# Fitting a minibinder to a DUF3768 domain

A site that combines an exposed strand with nonpolar helical surface poses a double chemical problem: backbone groups need hydrogen-bond partners, while hydrophobic side chains need cover from water. The DUF3768 domain-containing protein of Cereibacter sphaeroides presented such a site to a 93-residue minibinder. All structures and binding effects described here were computed, not measured.

Target sequence: MCDLMENPEAAEGDTALPALIAAQNDRFRATWGADFTVPGRIVLTPGVVALGYDVLVQIMVAIQSFADFTEANDPSGQHDFGAFFVIYGGEKVKLYWKIDLYDPAYAFATDDAADVTKTRRLLTVLLPSEY

Starting binder: KISLIIIDPPDEDYEDYVVVFYFTFKSKKDGKDKVIIFEAYFNKDFDEDSVFFSALGDFDEEDYEEYKDEFKEYLEDARKYLSAFLRLLLSLR

The predicted pose of the binder on its target:
Amino acid sequence: MCDLMENPEAAEGDTALPALIAAQNDRFRATWGADFTVPGRIVLTPGVVALGYDVLVQIMVAIQSFADFTEANDPSGQHDFGAFFVIYGGEKVKLYWKIDLYDPAYAFATDDAADVTKTRRLLTVLLPSEY
Amino acid sequence: KISLIIIDPPDEDYEDYVVVFYFTFKSKKDGKDKVIIFEAYFNKDFDEDSVFFSALGDFDEEDYEEYKDEFKEYLEDARKYLSAFLRLLLSLR
């Protein structure tokens, strides 16, 4: 009997690097940057700030808990973008979050995304009109 | 009013969050858009004494004195953002 189940790691081998980057992005987002082994910075754009501090808690909770990644909205598999809604003035307002990967000076794209010593995450919260 | 917020989480060099608030206003003296920047540090016990002010661009001390009531309102708004942010961070801990 061949007891070789298809190796789950072999089936995921083609996606190993994106999955590692996704785990690092998830860790930065879920800890809101508190885990400095995945270093980064967070920016709230003018449009988001204009919604006021009352909305900030909704924003932070929605981003921290975001898990709705699909092939359509996350084709890279890196968990680096999400769309969500908050309630502002009784109305749903659509927002985005995104993570961009920079070098340690935030000047250029990283040379090695998965290497936390060479990579800084920039998490931006923004309106769709600011994308 | 507040036009941008930048949050610098802890890193190897220091353990506190630094939150930077950008305030834009139109100078009554020359009609130009100007920016003032406030920085806040979350220390172990967080208090208002960790908030520092600095100026960027064309802003000078006379502009600050002329608009200090408005800047007091901006600082109060900044403190509300800090309060909301800190409460969420502590709940995550």

In the starting model, the binder's first strand paired with target I42 and L44, and the following loop lay against target G33 and F36. The binder's helix covered target W32, Y53 and M60. Each round applied one or two swaps to the running best, initially this design.

## Round 1: I5->L and K80->R

Binder I5, in the first strand, hydrogen-bonded backbone to backbone with target L44 and packed against L44 and V49. Binder K80, in the helix, rested on target Y53. Relative to the running best, the swaps greatly weakened the predicted association.

L5 kept its backbone bond but lost target V49, as did binder I2 and Y81, while R80 only grazed target Y53. Altered branching may have disturbed the packing, although this round could not separate the swaps.

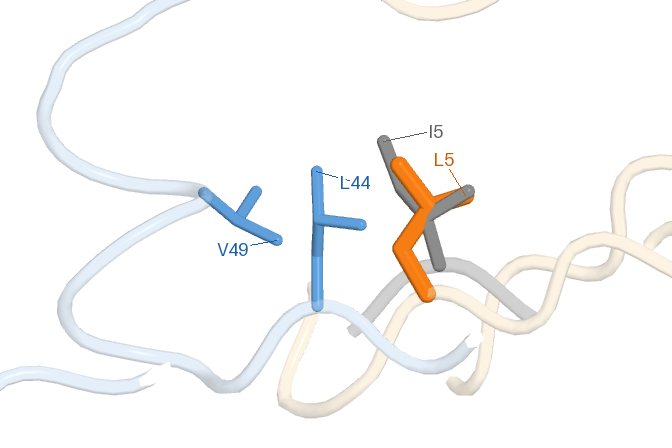
I5->L beside target L44 and V49, with the old side chain gray, the new one orange and target residues blue. Throughout, dashed lines are the polar contacts of just the one model drawn; the discussion ignores those that don't recur across predictions.

## Round 2: I5->T and K80->S

The same binder positions, which covered target L44, V49 and Y53, received small polar residues. Against the running best, the prediction was far worse. The variant could not be placed reliably on the target. Lost nonpolar surface was a plausible cause, but neither swap could be singled out.

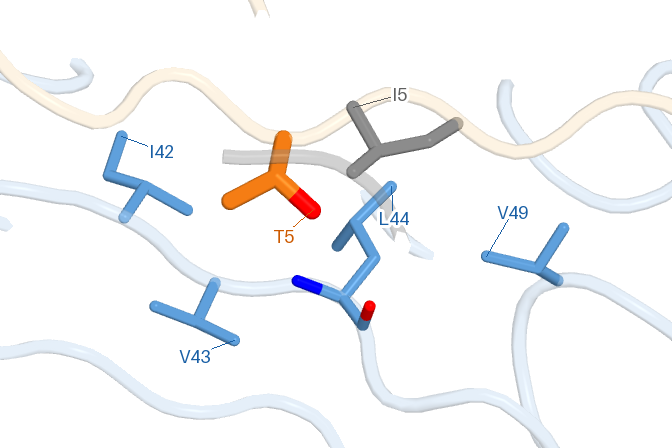
I5->T, laid onto the earlier design's pose, near target I42, V43, L44 and V49.

## Round 3: S3->G

Consider S3->G, which removed a first-strand side chain that only brushed target T45 and P46. It worsened predicted binding sharply and left no dependable bound model. Such faint contacts did not explain the loss, though glycine's flexibility may have destabilized the strand.

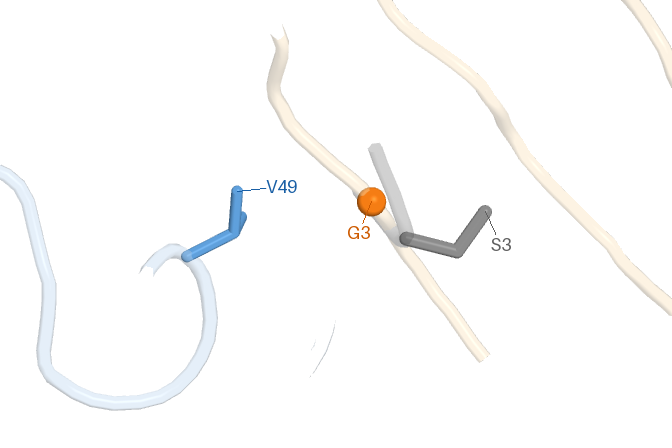
S3->G, laid onto the earlier design's pose, near target V49.

## Round 4: D11->P

Binder D11 sat in the loop after the first strand, just reaching target F36. Relative to the running best, proline weakened the modelled association.

P11 made no lasting contact. Binder E12 lost target F36, and binder Y17 and Y81 lost hydrogen bonds to target W32 and V49, respectively. Proline's restricted backbone may have reshaped the loop, at a cost that new packing on target T31 and W32 did not repay.

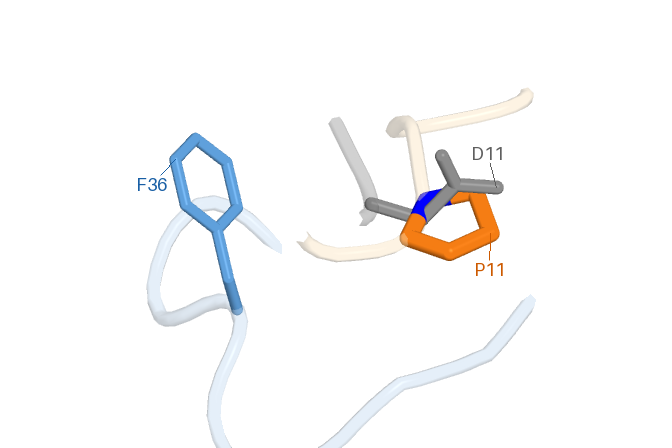
D11->P beside target F36.

## Round 5: I7->T and D8->E

In the first strand, binder I7 packed against target I42 and paired with its backbone, while binder D8 formed a salt bridge with target R41. The computed result was far worse than for the running best, and no trustworthy pose emerged. Threonine offers less hydrophobic surface and glutamate holds its charge farther out, so either could have upset the fit.

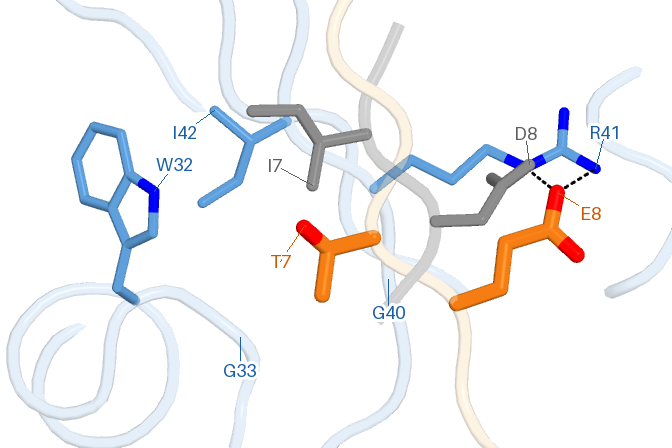
I7->T and D8->E near target W32, G33, G40, R41 and I42.

## Round 6: L88->M

Consider L88->M, at a binder helix position that leaned on target M60. It left predicted binding about the same and was not kept. M88 reached target M60, V61 and Q64, and binder A84 gained target L56. The cost of ordering a flexible methionine may have offset the wider contact.

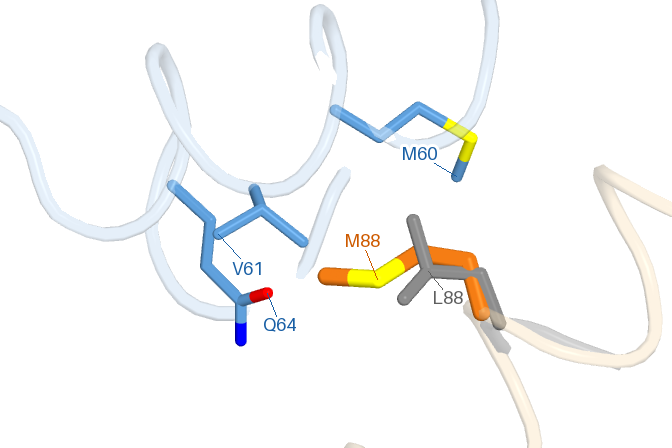
L88->M beside target M60, V61 and Q64.

## Round 7: S3->L and D11->I

Binder S3 skimmed target T45 and P46, and binder D11 skimmed target F36. Making both hydrophobic greatly weakened the predicted association relative to the running best. The bound arrangement was too uncertain for contacts to explain why. One or both of these peripheral positions may have been better served by a polar residue.

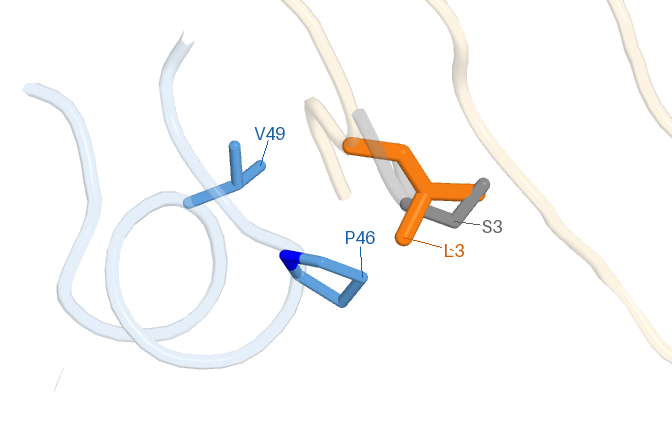
S3->L near target P46 and V49.

## Round 8: K80->R

Binder K80, lying against target Y53, was now changed alone. The prediction was roughly equivalent to that for the running best, so lysine stayed.

R80 still packed against target Y53, while binder L92 gained target T31 and binder L89 lost target W32. Either long, positive side chain apparently suited the aromatic ring, which pointed to I5->L as the liability in round 1.

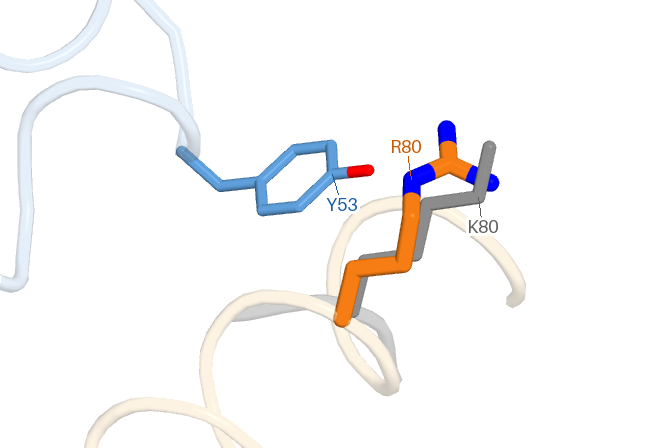
K80->R beside target Y53.

## Round 9: L4->V

Consider L4->V, which shortened a first-strand residue resting on target T45. It worsened modelled binding. V4 touched target P46 instead, and binder F85 and L89 both lost target W32. Valine generally favors strands, so leucine's particular reach and shape may have mattered more here.

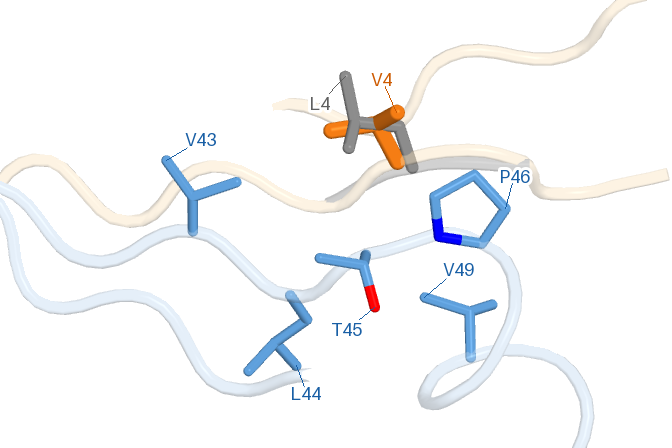
L4->V near target V43, L44, T45, P46 and V49.

## Round 10: P9->A and A84->I

Binder P9, at the start of the loop, lay against target G33, while binder A84, in the helix, scarcely reached target L56 and V57. The pair was predicted to bind better, and both swaps entered the running best.

A9 kept target G33 and added a backbone hydrogen bond with target G40, plausibly because alanine has the amide hydrogen that proline lacks. I84 packed against target Y53 and L56. Longer strand pairing, fuller helix packing or both could have supplied the gain.

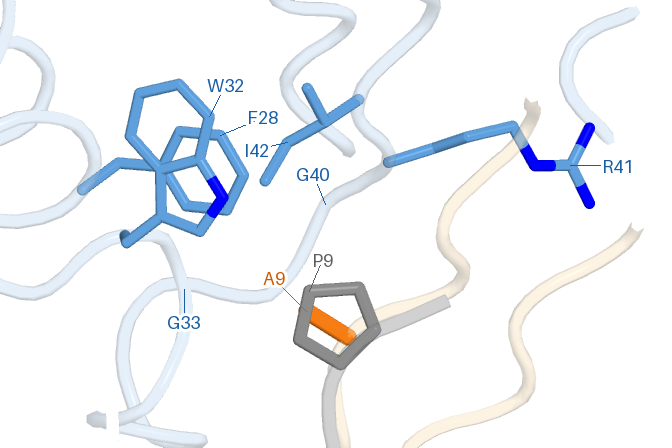
P9->A among target F28, W32, G33, G40, R41 and I42.

## Round 11: F85->A and L92->R

Along the helix, binder F85 covered target W32 and M60, and binder L92 met target T31 and Q64. Relative to the new running best, the swaps greatly weakened the computed association.

A85 only grazed target M60, R92 only grazed target Q64, and binder Y81 lost its hydrogen bond to target Y53. Stripping hydrophobic bulk from the helix probably loosened it, though each swap's share was unknown.

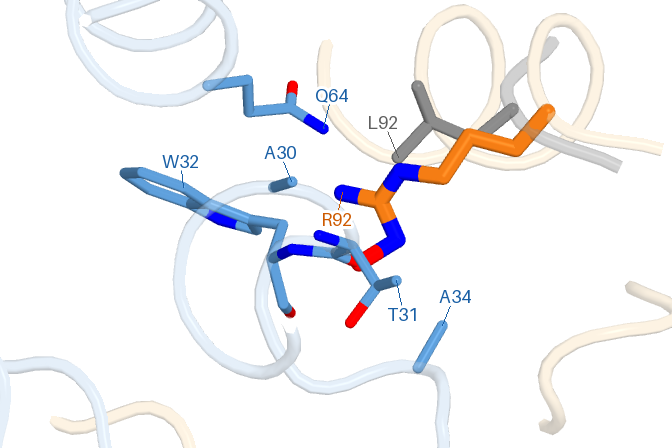
L92->R near target A30, T31, W32, A34 and Q64.

## Round 12: D11->S and Y17->N

Binder D11 lightly touched target F36 and P39. Binder Y17, in the second strand, hydrogen-bonded to the backbone of target W32 and A34 and packed against the latter. The variant's predicted binding was far worse.

S11 still brushed target F36, but N17 held no persistent contact. Asparagine was probably too short to replace tyrosine, although the serine may also have contributed. Added first-strand packing on target R41 and V43 did not compensate.

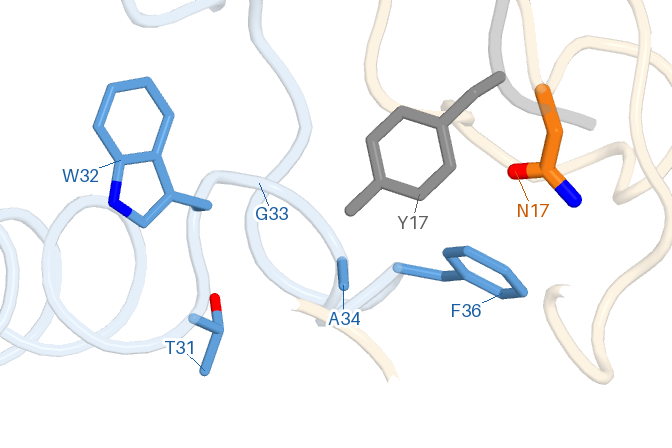
Y17->N near target T31, W32, G33, A34 and F36.

## Round 13: L4->P

Consider L4->P, at a binder position that now lay loosely along target V43 through P46 and V49. It severely worsened predicted binding, and no credible complex was obtained. Proline fits poorly within strands and may have distorted the backbone next to binder I5.

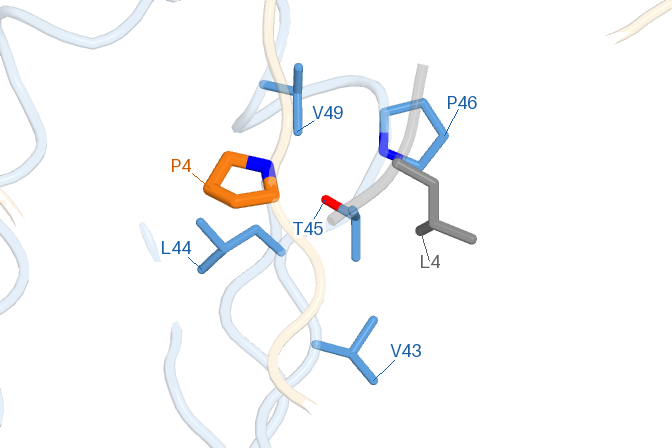
L4->P, laid onto the earlier design's pose, near target V43, L44, T45, P46 and V49.

## Round 14: E12->I

Binder E12, in the loop, now made only glancing contact with target F36. Relative to the running best, isoleucine did not appreciably alter the predicted association and was not adopted. I12 found no steady partner, suggesting that the charge was dispensable and that hydrophobicity alone added little.

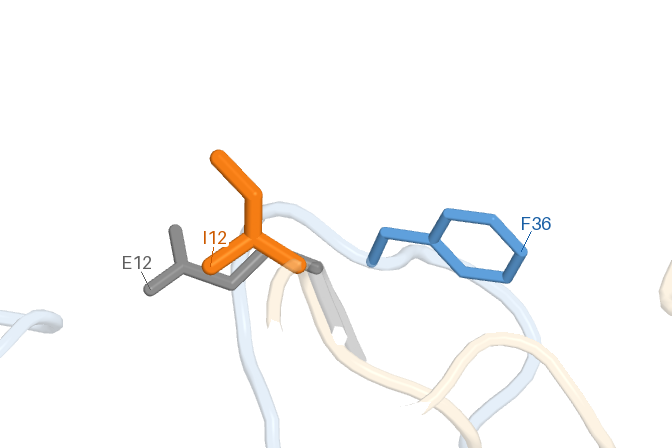
E12->I beside target F36.

## Round 15: S3->H and L4->Y

Binder S3 and L4, both in light contact around target T45 and P46, received aromatic rings. The computed outcome was worse than for the running best. H3 packed against target P46, and Y4 against target V43, T45 and P46. These added contacts did not explain the decline, though the rings may have fitted the binder's own fold poorly.

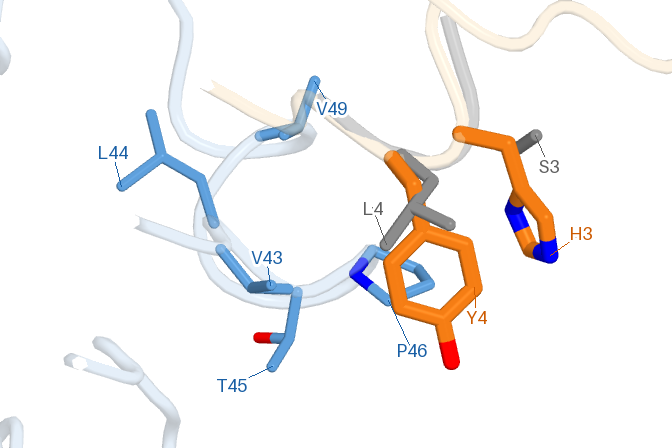
S3->H and L4->Y near target V43, L44, T45, P46 and V49.

## Round 16: E12->W

Consider E12->W, at the binder loop position bordering target F36. It greatly improved predicted binding and joined the running best.

W12 packed against target F36, T37 and V116. Binder D11 gained target P39 and a salt bridge with target R120, and binder D8 replaced I6 in packing against target R41. Binder Y17 lost its hydrogen bond to target A34, and binder L92 lost target Q64. The broad indole ring probably spanned a surface that isoleucine could not, settling the loop.

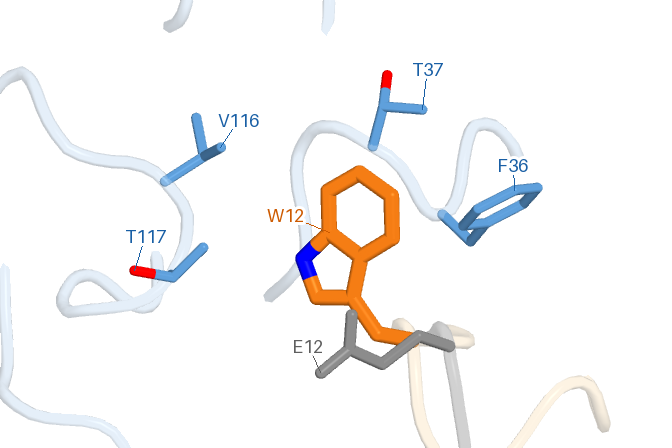
E12->W beside target F36, T37, V116 and T117.

## Round 17: A9->M and F85->L

Binder A9 touched target G33 and bonded to the backbone of target G40, while binder F85 now covered target L56 and M60. Relative to the running best, the swaps greatly weakened the modelled association.

M9 kept its backbone bond and added packing on target G40 and I42, but binder P10 lost target F36, and binder Y17 lost target W32 and G33. L85 retained only target M60. Crowding at the loop, thinner helix packing or both may have been responsible.

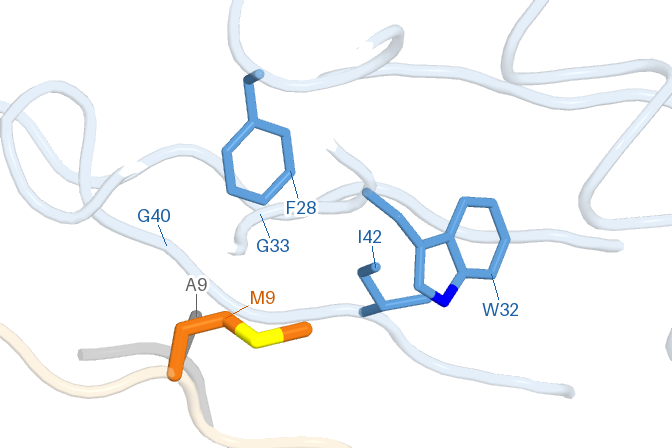
A9->M among target F28, W32, G33, G40 and I42.

## Round 18: I5->L

Binder I5, still paired with target L44 and packed against target L44 and V49, was changed alone. The prediction was far worse than for the running best.

As in round 1, L5 kept the backbone bond but lost target V49. Binder L4, P10 and D11 also lost target T45, F36 and R120, respectively, despite gains at binder I6 and Y17. Because leucine and isoleucine are isomers, shape was the likely cause.

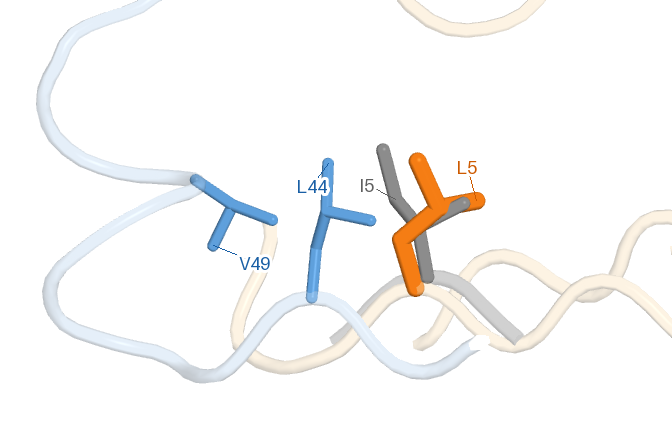
I5->L beside target L44 and V49.

## The final design and what the target favored

The overall best was the design from round 16, carrying P9->A, E12->W and A84->I. Its interface was modelled with confidence, and its predicted binding was far better than at the start.

Final binder: KISLIIIDAPDWDYEDYVVVFYFTFKSKKDGKDKVIIFEAYFNKDFDEDSVFFSALGDFDEEDYEEYKDEFKEYLEDARKYLSIFLRLLLSLR

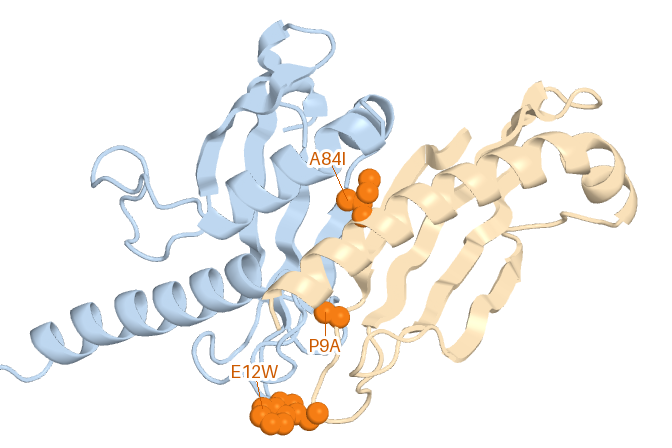
The whole final complex, with the target pale blue, the binder pale orange and side chains that differ from the start as orange spheres.

The predictions favored a binder whose backbone paired with target L44, I42 and G40 through positions 5, 7 and 9. Isoleucine at binder position 5, reaching target V49, was a clear preference, as was tryptophan at position 12 against target F36, T37 and V116. Evidence from paired swaps also supported hydrophobic I7, acidic D8, small A9 and the long reach of Y17 in the binder.

On the binder's helix, the models favored aromatic Y81 and F85 with nonpolar I84, L88, L89 and L92, facing target T31, W32, Y53, L56 and M60, although Y81 and L89 were never varied. Binder position 80 tolerated lysine or arginine, and position 88 leucine or methionine.

The predictions argued against glycine at binder position 3, valine or proline at 4, leucine at 5 and proline at 11. Less directly, they disfavored shrinking binder Y17 or F85, or adding bulk at positions 3, 4 and 9, even where it created new contacts.